# Substitutions in a minibinder against a Sel1 repeat protein

The site on this Sel1 repeat family protein, from the Terrabacteria group, posed a mixed chemical problem: aromatic and aliphatic patches lay among charged and polar side chains. A 90-residue minibinder had to cover the greasy surface while accommodating the polar groups around it. All structures and binding effects below were computed, and none was tested experimentally.

Target sequence: MWGTEAERMAFAAVYPLFYGSSEERNYAKGIKTIKKLAENSYAPALCALGIAYFDHMGVRRDYVESFNCYMSAAEQGYPSAECGIGNFYAIVHPKHNACENNPEKAVKWWLKASEHGNPGAQCNLAGYYLNGTGVNVNPVEAFIWGTMAVHCSTIRFRSAEVFRDQALELLNEAQVNEANSRIGVLKGNLPKAWSDHITYWRFLYQAWGQSFEEK

Starting binder and first lead: MFSEEEDKEILKERVKDNLEYIKLAVQKNVTVFSDSPDFPIESGDLEDIEDVLLKRFPKVFEKIEDEKVKKELIKLRNEVLEVVRKKMKE

This is the structural model for those sequences.
């Protein structure tokens, strides 16, 4: 878990202001709390503020501020922010002026996110290892990260299944045994309960968000 | 807080930019998750992206009063949909 109990409760209470029903949503109200938490370097709030700058959620879109917020959370090891930084380096957007396209840096950041259990980053690594983008082609790595993405996802992740199965077709028995041994170690090292931002935020809201709002 | 005119312009730009981002990510073989409450992509699967393009974007298009702008955005959505569907066949 990230931050103090007070930070988690405050952050949890804001969840429906962004992801609730149309009647619950209030970006302007939610962003005030998110900014306060981000000022104290609370990684989940920094990630949320990065998303808000990326998509006009209570603030005017600003890709540079989005990148800076994501990076601040990513430097703390927040998995969705690490994945988000990887995405910034991988995708060239016409209005994107936060960084230059760099698939090698995308892979480096996705690897950090993947070791922390982020299924989107794991799926992207699997694809890049199959195609040799930003890294040399390596089906053993692709199988490992495709398998991890299926494991770490809270819902069915068909893209990860496809990459896993494509990679498996390229492996001999010794390579499968090596990969499975490494998968076992990776699973044993995963942080509990939070591999992606929205799943973690929803979990916090279910645990504490309603109680904080009543106070 | 944004004025009514700013809200309309922001919505147009949000729709356009989200469509372009989805297209670029799909073309780059980057799994797209969208944490936007208006355009959520939870699984990153191409089938889910197709569903968002077909089911969520039209609801946002209904909020756009300028028919010329709406037609331009629908055309862009259709272009992105073709990119997604081409990838689904690979």
């Amino acid at each position: 878990m990230w931050g103090t109990e007070a930070e988690r409760m405050a952050f949890a209470a804001v969840y429906p202001l962004f992801y609730g029903s149309s009647e619950e949503r209030n970006y302007a109200k939610g962003i005030k709390t998110i900014k306060k938490l981000a000022e104290n370097s609370y990684a989940p709030a920094l990630c949320a503020l990065g998303i808000a700058y990326f998509d006009h959620m209570g603030v005017r879109r600003d890709y540079v501020e989005s990148f800076n917020c994501y990076m601040s959370a990513a430097e703390q090891g927040y998995p969705s922010a690490e994945c988000g930084i990887g995405n910034f380096y991988a995708i060239v957007h016409p209005k994107h002026n936060a960084c230059e396209n760099n698939p090698e840096k995308a892979v480096k950041w996705w690897l950090k996110a993947s070791e922390h259990g982020n299924p989107g980053a794991q799926c992207n690594l699997a694809g890049y290892y199959l195609n040799g983008t930003g890294v040399n082609v390596n089906p053993v790595e692709a199988f490992i990260w495709g398998t991890m993405a299926v494991h770490c996802s809270t819902i069915r992740f068909r893209s990860a299944e496809v990459f896993r199965d494509q990679a498996l077709e390229l492996l001999n028995e010794a390579q499968v045994n090596e990969a499975n041994s490494r998968i076992g170690v990776l699973k044993g090292n995963l942080p509990k309960a939070w591999s992606d931002h929205i799943t973690y935020w929803r979990f916090l809201y279910q645990a504490w968000g309603q109680s904080f709002e009543e106070k | 807080m944004f004025s009514e005119e700013e809200d309309k312009e922001i919505l147009k730009e949000r729709v356009k930019d989200n469509l372009e981002y989805i297209k670029l990510a799909v073309q780059k073989n980057v799994t797209v998750f969208s944490d936007s409450p208006d355009f959520p992509i939870e699984s990153g699967d191409l089938e889910d992206i197709e569903d968002v393009l077909l089911k969520r974007f039209p609801k946002v298009f209904e909020k756009i009063e300028d028919e010329k702008v709406k037609k331009e955005l629908i055309k862009l959505r259709n272009e992105v949909l073709e990119v997604v569907r081409k990838k689904m066949k690979e």

## R14→E and V30→H

Binder R14, in helix 1, formed a salt bridge and a backbone hydrogen bond with target D55 and rested against H56. Binder V30, in a loop, lay against target I91, W110 and Y128. The double variant was predicted to bind far less tightly than the current lead. It could not be placed reliably on the target. Repulsion from D55 or a polar ring in a hydrophobic patch could each have been responsible.

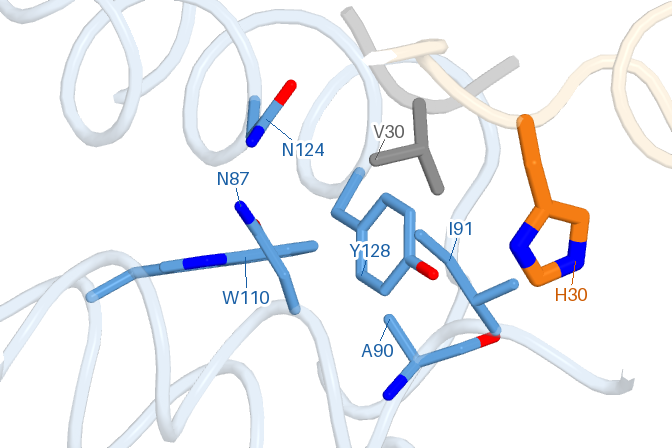
V30→H near target I91, W110 and Y128, with the old side chain gray, the new one orange and target residues blue. Each close-up shows one of several predicted models, with close polar atoms joined by dashes; some don't hold up in repeat predictions, and the text doesn't count them.

## D45→Q

Binder loop residue D45 touched target F157 and R158 and hydrogen-bonded to R158 and S159. Glutamine made little difference to predicted binding, and the lead stood. Q45 kept the packing without the hydrogen bonds, suggesting that those bonds added little net benefit.

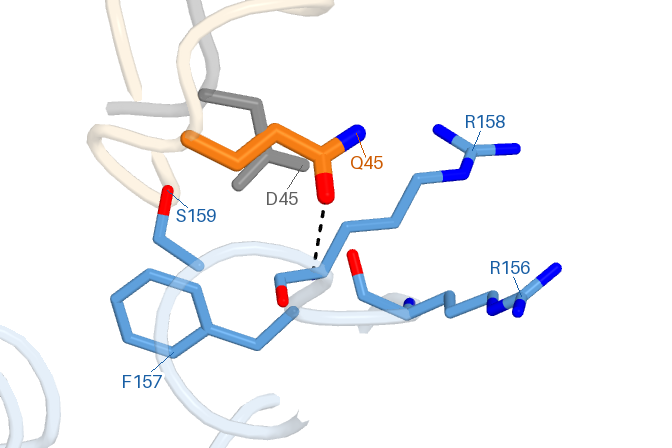
D45→Q beside target F157, R158 and S159.

## E47→G

Binder E47, in helix 2, only grazed target R158. The computed verdict was an equivalent binder, and E47 stayed. Glycine had the same marginal contact, so the position was probably peripheral.

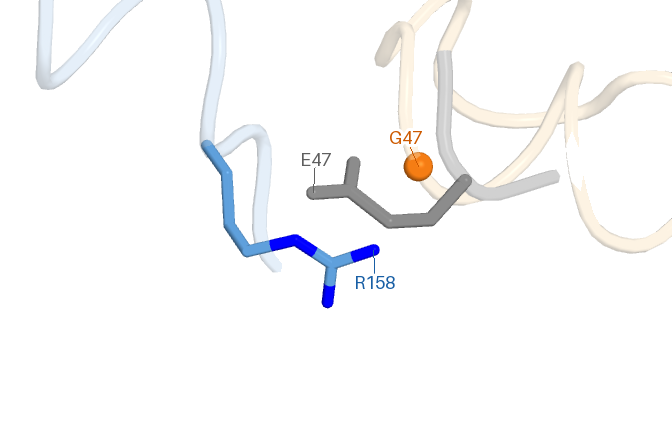
E47→G near target R158.

## N29→G

Binder N29, in the loop after helix 1, lightly brushed target N124, Y128 and N131. Glycine tightened the predicted hold, and this variant became the current lead. G29 still skimmed N124 and Y128, while binder Y21 lost contact with target H93. The contacts did not explain the gain; glycine may have eased the backbone's turn out of the helix.

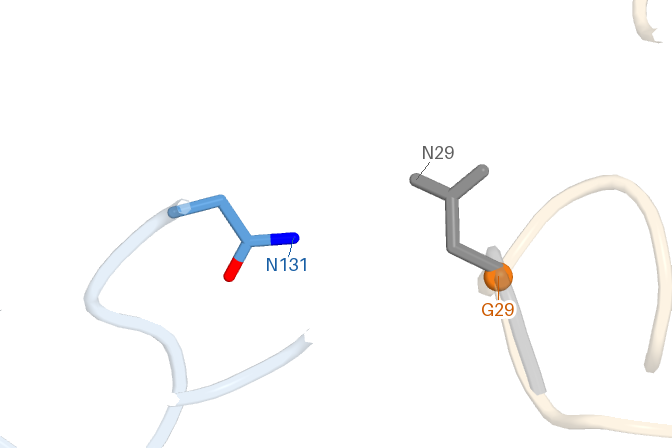
N29→G near target N131.

## T31→N

Binder loop residue T31 hydrogen-bonded to target N124 through both backbone and side chain, and leaned on F157. The asparagine variant was predicted to bind about as tightly as the current lead and was not kept. N31 retained the backbone bond and F157 contact, but its side chain bonded to target S159, plausibly an even trade. Binder Y21 also regained target H93.

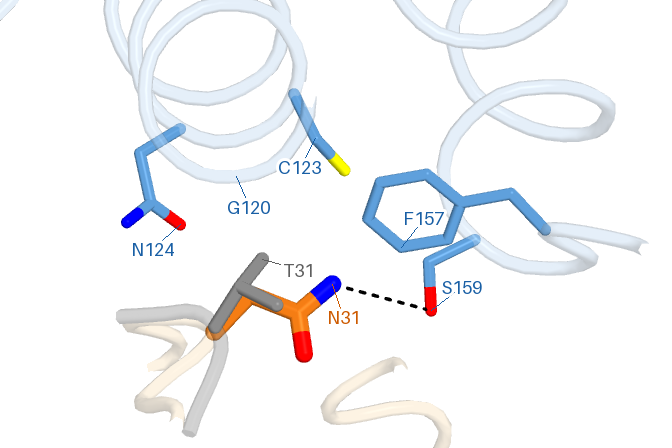
T31→N among target N124, F157 and S159.

## R14→Q

Binder R14 engaged both the charge and the backbone of target D55, and touched H56. Glutamine left modelled binding essentially unchanged, and arginine stayed. Q14 kept only the backbone hydrogen bond, and binder N18 and S36 lost their bonds to D55. A positive charge here therefore seemed dispensable.

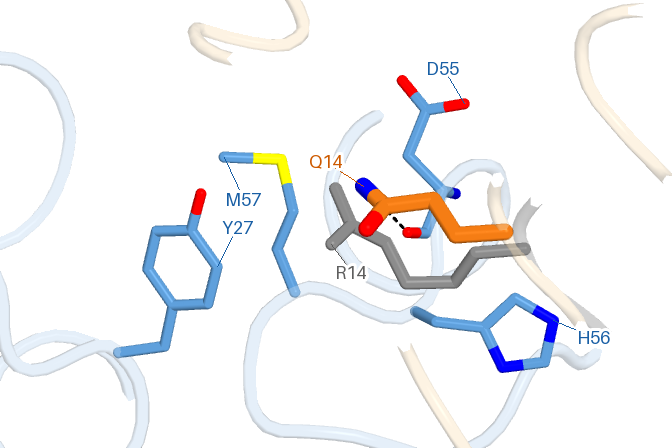
R14→Q beside target D55 and H56.

## Y21→S

Binder Y21, in helix 1, nestled against target F54 and I91. With serine, the prediction was an impaired binder. S21 hydrogen-bonded to target H93, binder D17 gained contact with H93, and binder L24 moved from H93 to target P94. These changes apparently could not replace a ring covering hydrophobic surface.

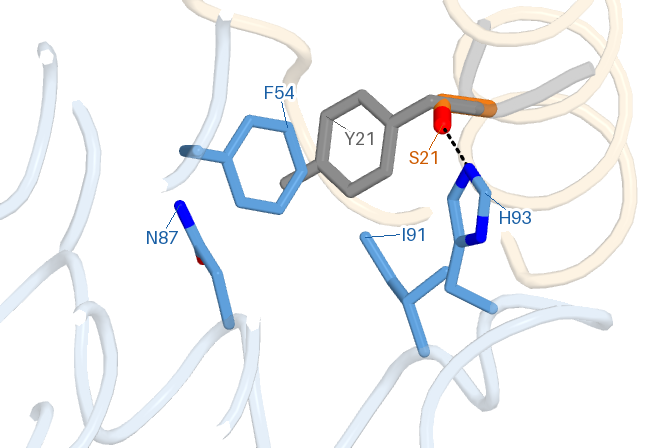
Y21→S among target F54, I91 and H93.

## G29→S

Binder G29 made only glancing contact with target N124 and Y128. Serine left the predicted hold far looser, with no dependable binding arrangement. Glycine, and to a lesser degree asparagine, tolerates backbone angles that are awkward for serine, so an unusual turn could account for the ordering of all three.

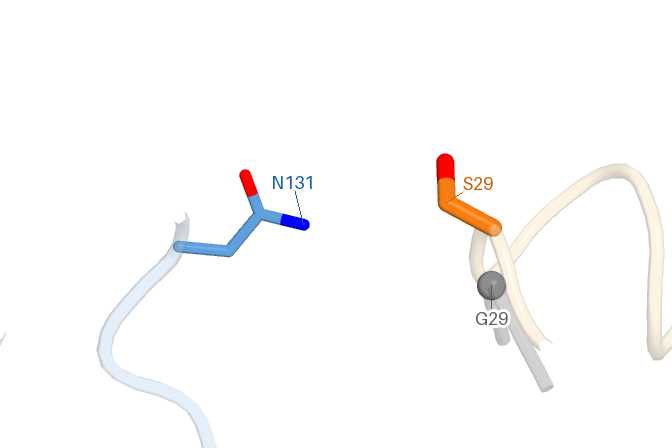
G29→S near target N131.

## V30→F

In the current lead, binder V30 sat against target I91 and W110. The phenylalanine variant was predicted to bind much less tightly. F30 met target A90, V92 and Y128 instead, and the binder shifted, separating its Y21 from target F54 and its D45 from target F157. The ring was probably too large for the space valine filled.

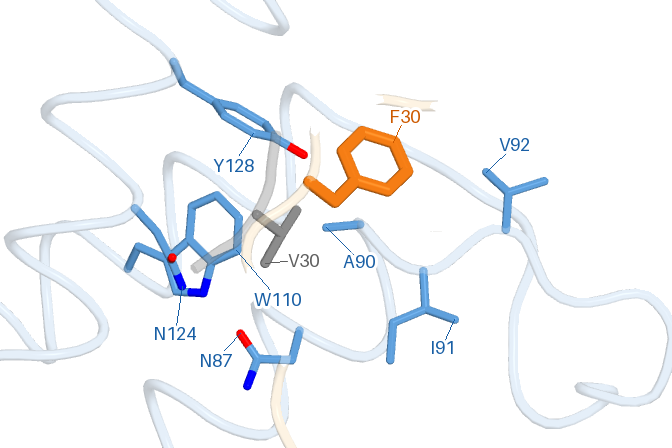
V30→F among target A90, I91, V92, W110 and Y128.

## S43→V

Binder loop residue S43 rested on target I155. Valine hurt predicted binding, although it kept that contact and also reached target F157. The contacts offered no explanation; a branched side chain may have suited the loop's shape poorly.

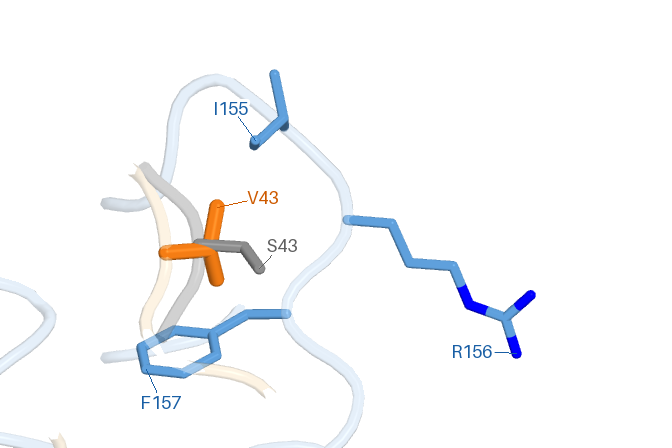
S43→V beside target I155, R156 and F157.

## D35→Y and P40→R

Binder loop residue D35 hydrogen-bonded through its backbone to target Y19, touched I51 and I198, and lay near the like-charged D196. Binder P40, also in a loop, had no consistent target contact. The computed verdict was an improved binder, and both substitutions entered the current lead.

Y35 kept the backbone bond and packing without the charge conflict. R40 lay along target Y19 and I198, though close to the positive R202. Binder R14 lost its salt bridge to target D55, and binder F33 left target F157. Removing an acid from hydrophobic surroundings and adding packing could both have helped, but neither substitution was tried alone.

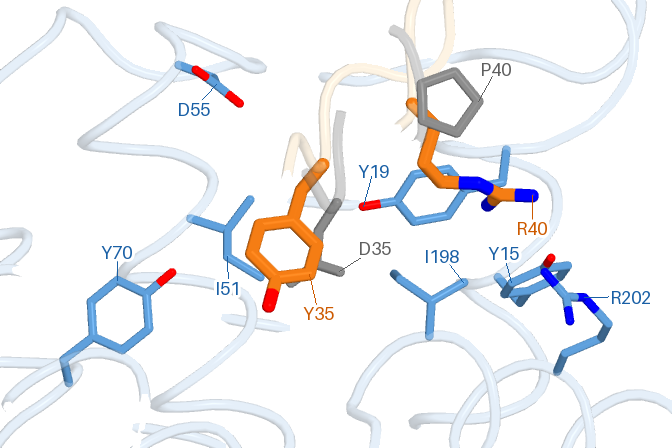
D35→Y and P40→R near target Y19, I51, I198 and R202.

## T31→N alongside Y35 and R40

Binder T31 still held target N124 through backbone and side-chain hydrogen bonds. Asparagine loosened the predicted hold relative to the current lead. N31 kept the backbone bond and touched target C123 and F157, while binder E6 lost a salt bridge to target R60. This time no bond to target S159 replaced the one lost, which may explain why a previously neutral substitution became costly.

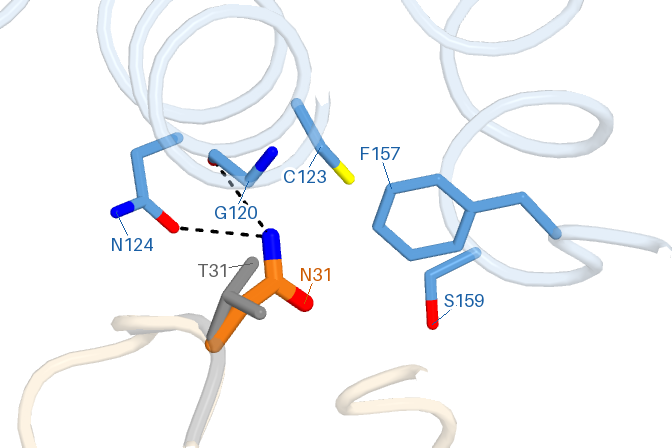
T31→N among target C123, N124, F157 and S159.

## F2→L

Binder F2, in the N-terminal loop, spread across target H56, G58, V59 and R60. The leucine variant was expected to bind less tightly than the current lead. L2 merely brushed V59, suggesting that this surface needed the broad ring. Binder E6 and N18 lost their links to target R60 and D55, although binder R40 gained a hydrogen bond to target Y15 and moved away from R202.

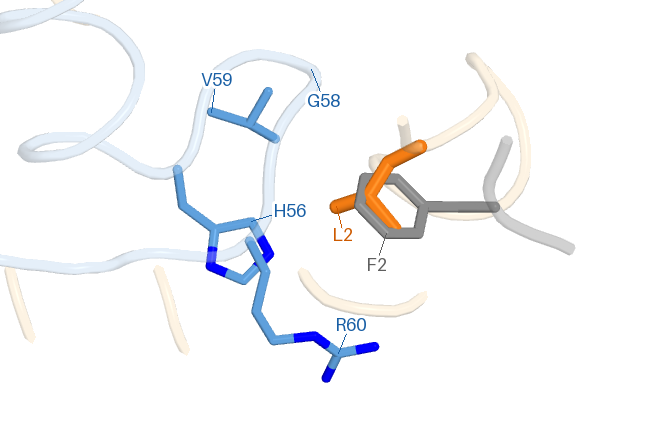
F2→L beside target H56, G58, V59 and R60.

## D7→E

Binder D7, in helix 1, had no persistent contact with the target. Glutamate helped predicted binding and was carried into the current lead. E7 made no lasting contact either, so the interface did not explain the gain. Glutamate generally favors helices more than aspartate does and may have steadied this one.

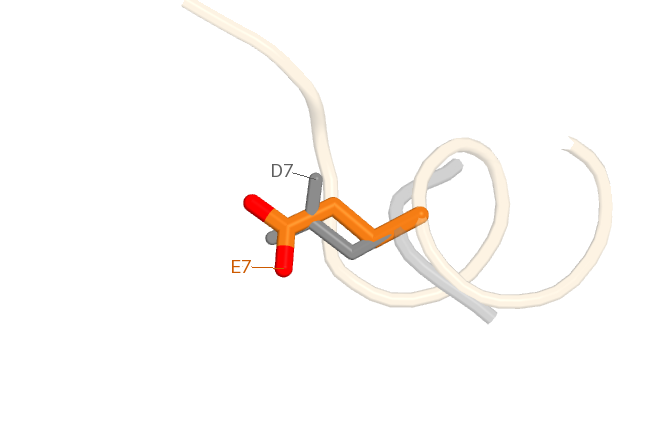
D7→E, with no target residue close enough to be drawn.

## R14→Y

Binder R14 now hydrogen-bonded to the backbones of target D55 and H56. Tyrosine gave an impaired binder in the prediction. Y14 lay against D55 and kept that backbone bond, but not the one to H56. Binder Y35 gained a bond to D55, while binder F2, E6 and N18 lost contacts with target G58, R60 and D55, respectively. A rigid ring may have fitted less easily than flexible arginine or glutamine.

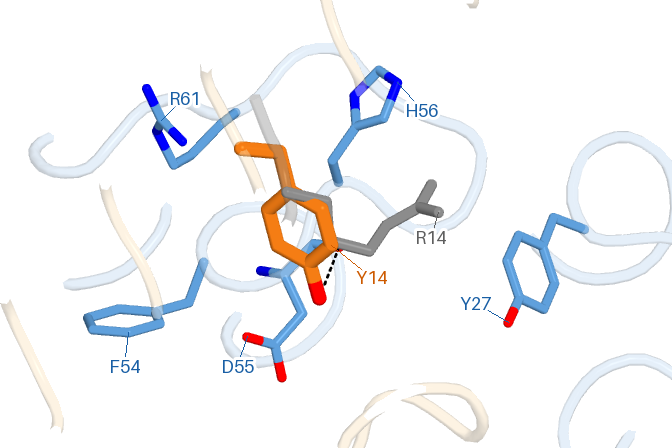
R14→Y near target F54, D55, H56 and R61.

## A25→F and K28→L

Both binder residues sat late in helix 1, where A25 grazed target I91 and K28 grazed target A90 and Y128. Together the substitutions left the predicted hold far looser, and no credible complex emerged. Phenylalanine may have crowded the interface, but its effect could not be separated from that of replacing the lysine.

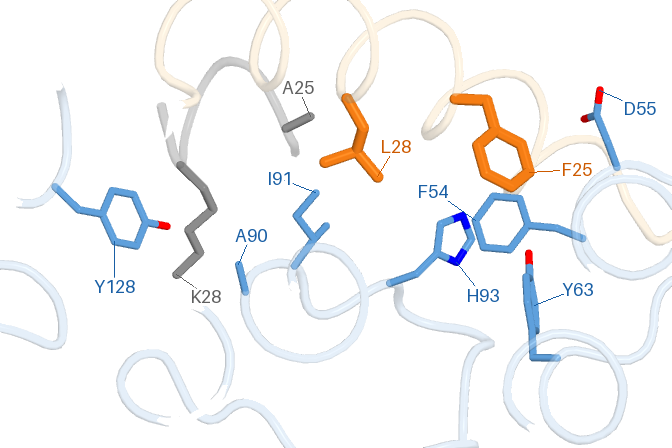
A25→F and K28→L laid onto the earlier design's pose, near target A90, I91 and Y128.

## R40→L and S43→P

Binder R40 lay against target Y19 and I198 near R202, and binder S43 touched target I155. This variant was predicted to bind far less tightly than the current lead. L40 kept the packing without the charge conflict, while P43 left I155 for target P119 and F157. Binder E47 gained a salt bridge to target R158, and binder P37 lost its packing against target R25. Proline may have distorted the loop, consistent with the result for valine, though L40 could have contributed.

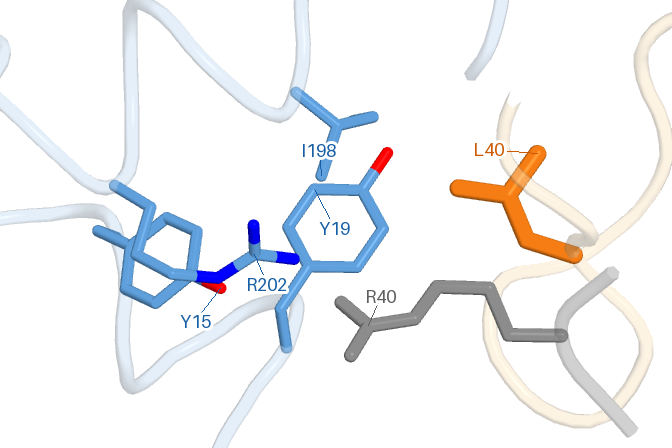
R40→L among target Y15, Y19, I198 and R202.

## I10→V

Binder I10, in helix 1, pressed against target H56. Valine hurt modelled binding. V10 still reached H56 but, being one carbon smaller, probably covered it less fully.

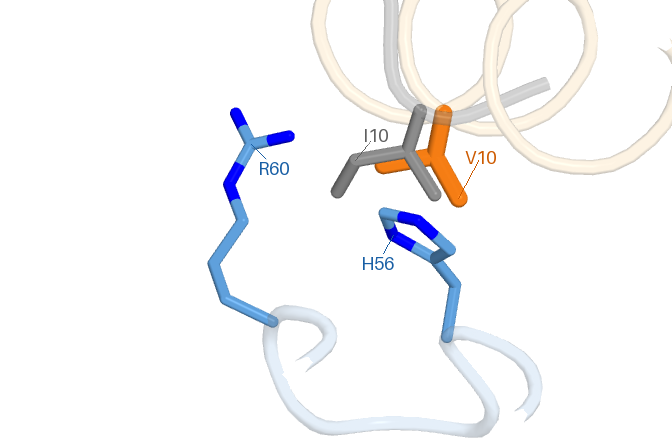
I10→V near target H56 and R60.

## The final design and what the target wanted

The best design carried D7→E, N29→G, D35→Y and P40→R, and was predicted to bind far better than the start, with a confidently modelled interface.

Final sequence: MFSEEEEKEILKERVKDNLEYIKLAVQKGVTVFSYSPDFRIESGDLEDIEDVLLKRFPKVFEKIEDEKVKKELIKLRNEVLEVVRKKMKE

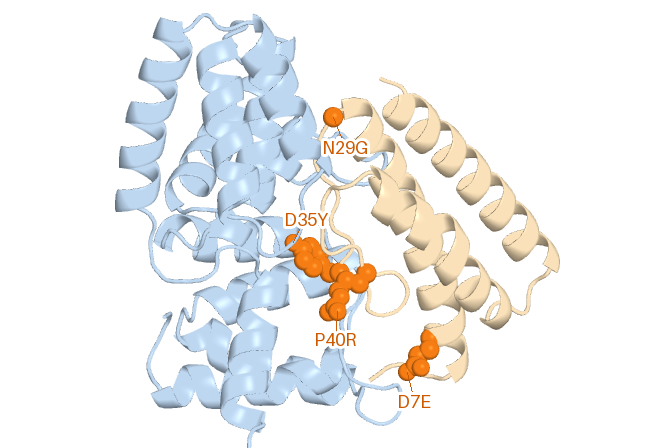
The whole final complex, with the target pale blue, the binder pale orange and side chains that differ from the start as orange spheres.

The predictions favored closely fitted hydrophobic contacts: aromatic rings at binder position 2, over target G58–R60, and at 21, against target F54 and I91; isoleucine at 10, on target H56; and a compact valine at 30, against target I91 and W110. They also favored binder T31 bonding to target N124, a small S43 beside target I155, and the Y35 and R40 pair around target Y19 and I198. Binder G29 and E7 were preferred with little or no target contact, perhaps because they supported the fold.

Binder position 14 accepted arginine or glutamine as a flexible donor to the backbone of target D55, and the acids at binder 45 and 47 appeared replaceable in the starting design. The predictions argued against shrinking binder positions 2, 10 or 21, and against tyrosine at 14, serine at 29, a large ring at 30 and valine at 43. The combinations E14 with H30, F25 with L28, and L40 with P43 were all strongly disfavored.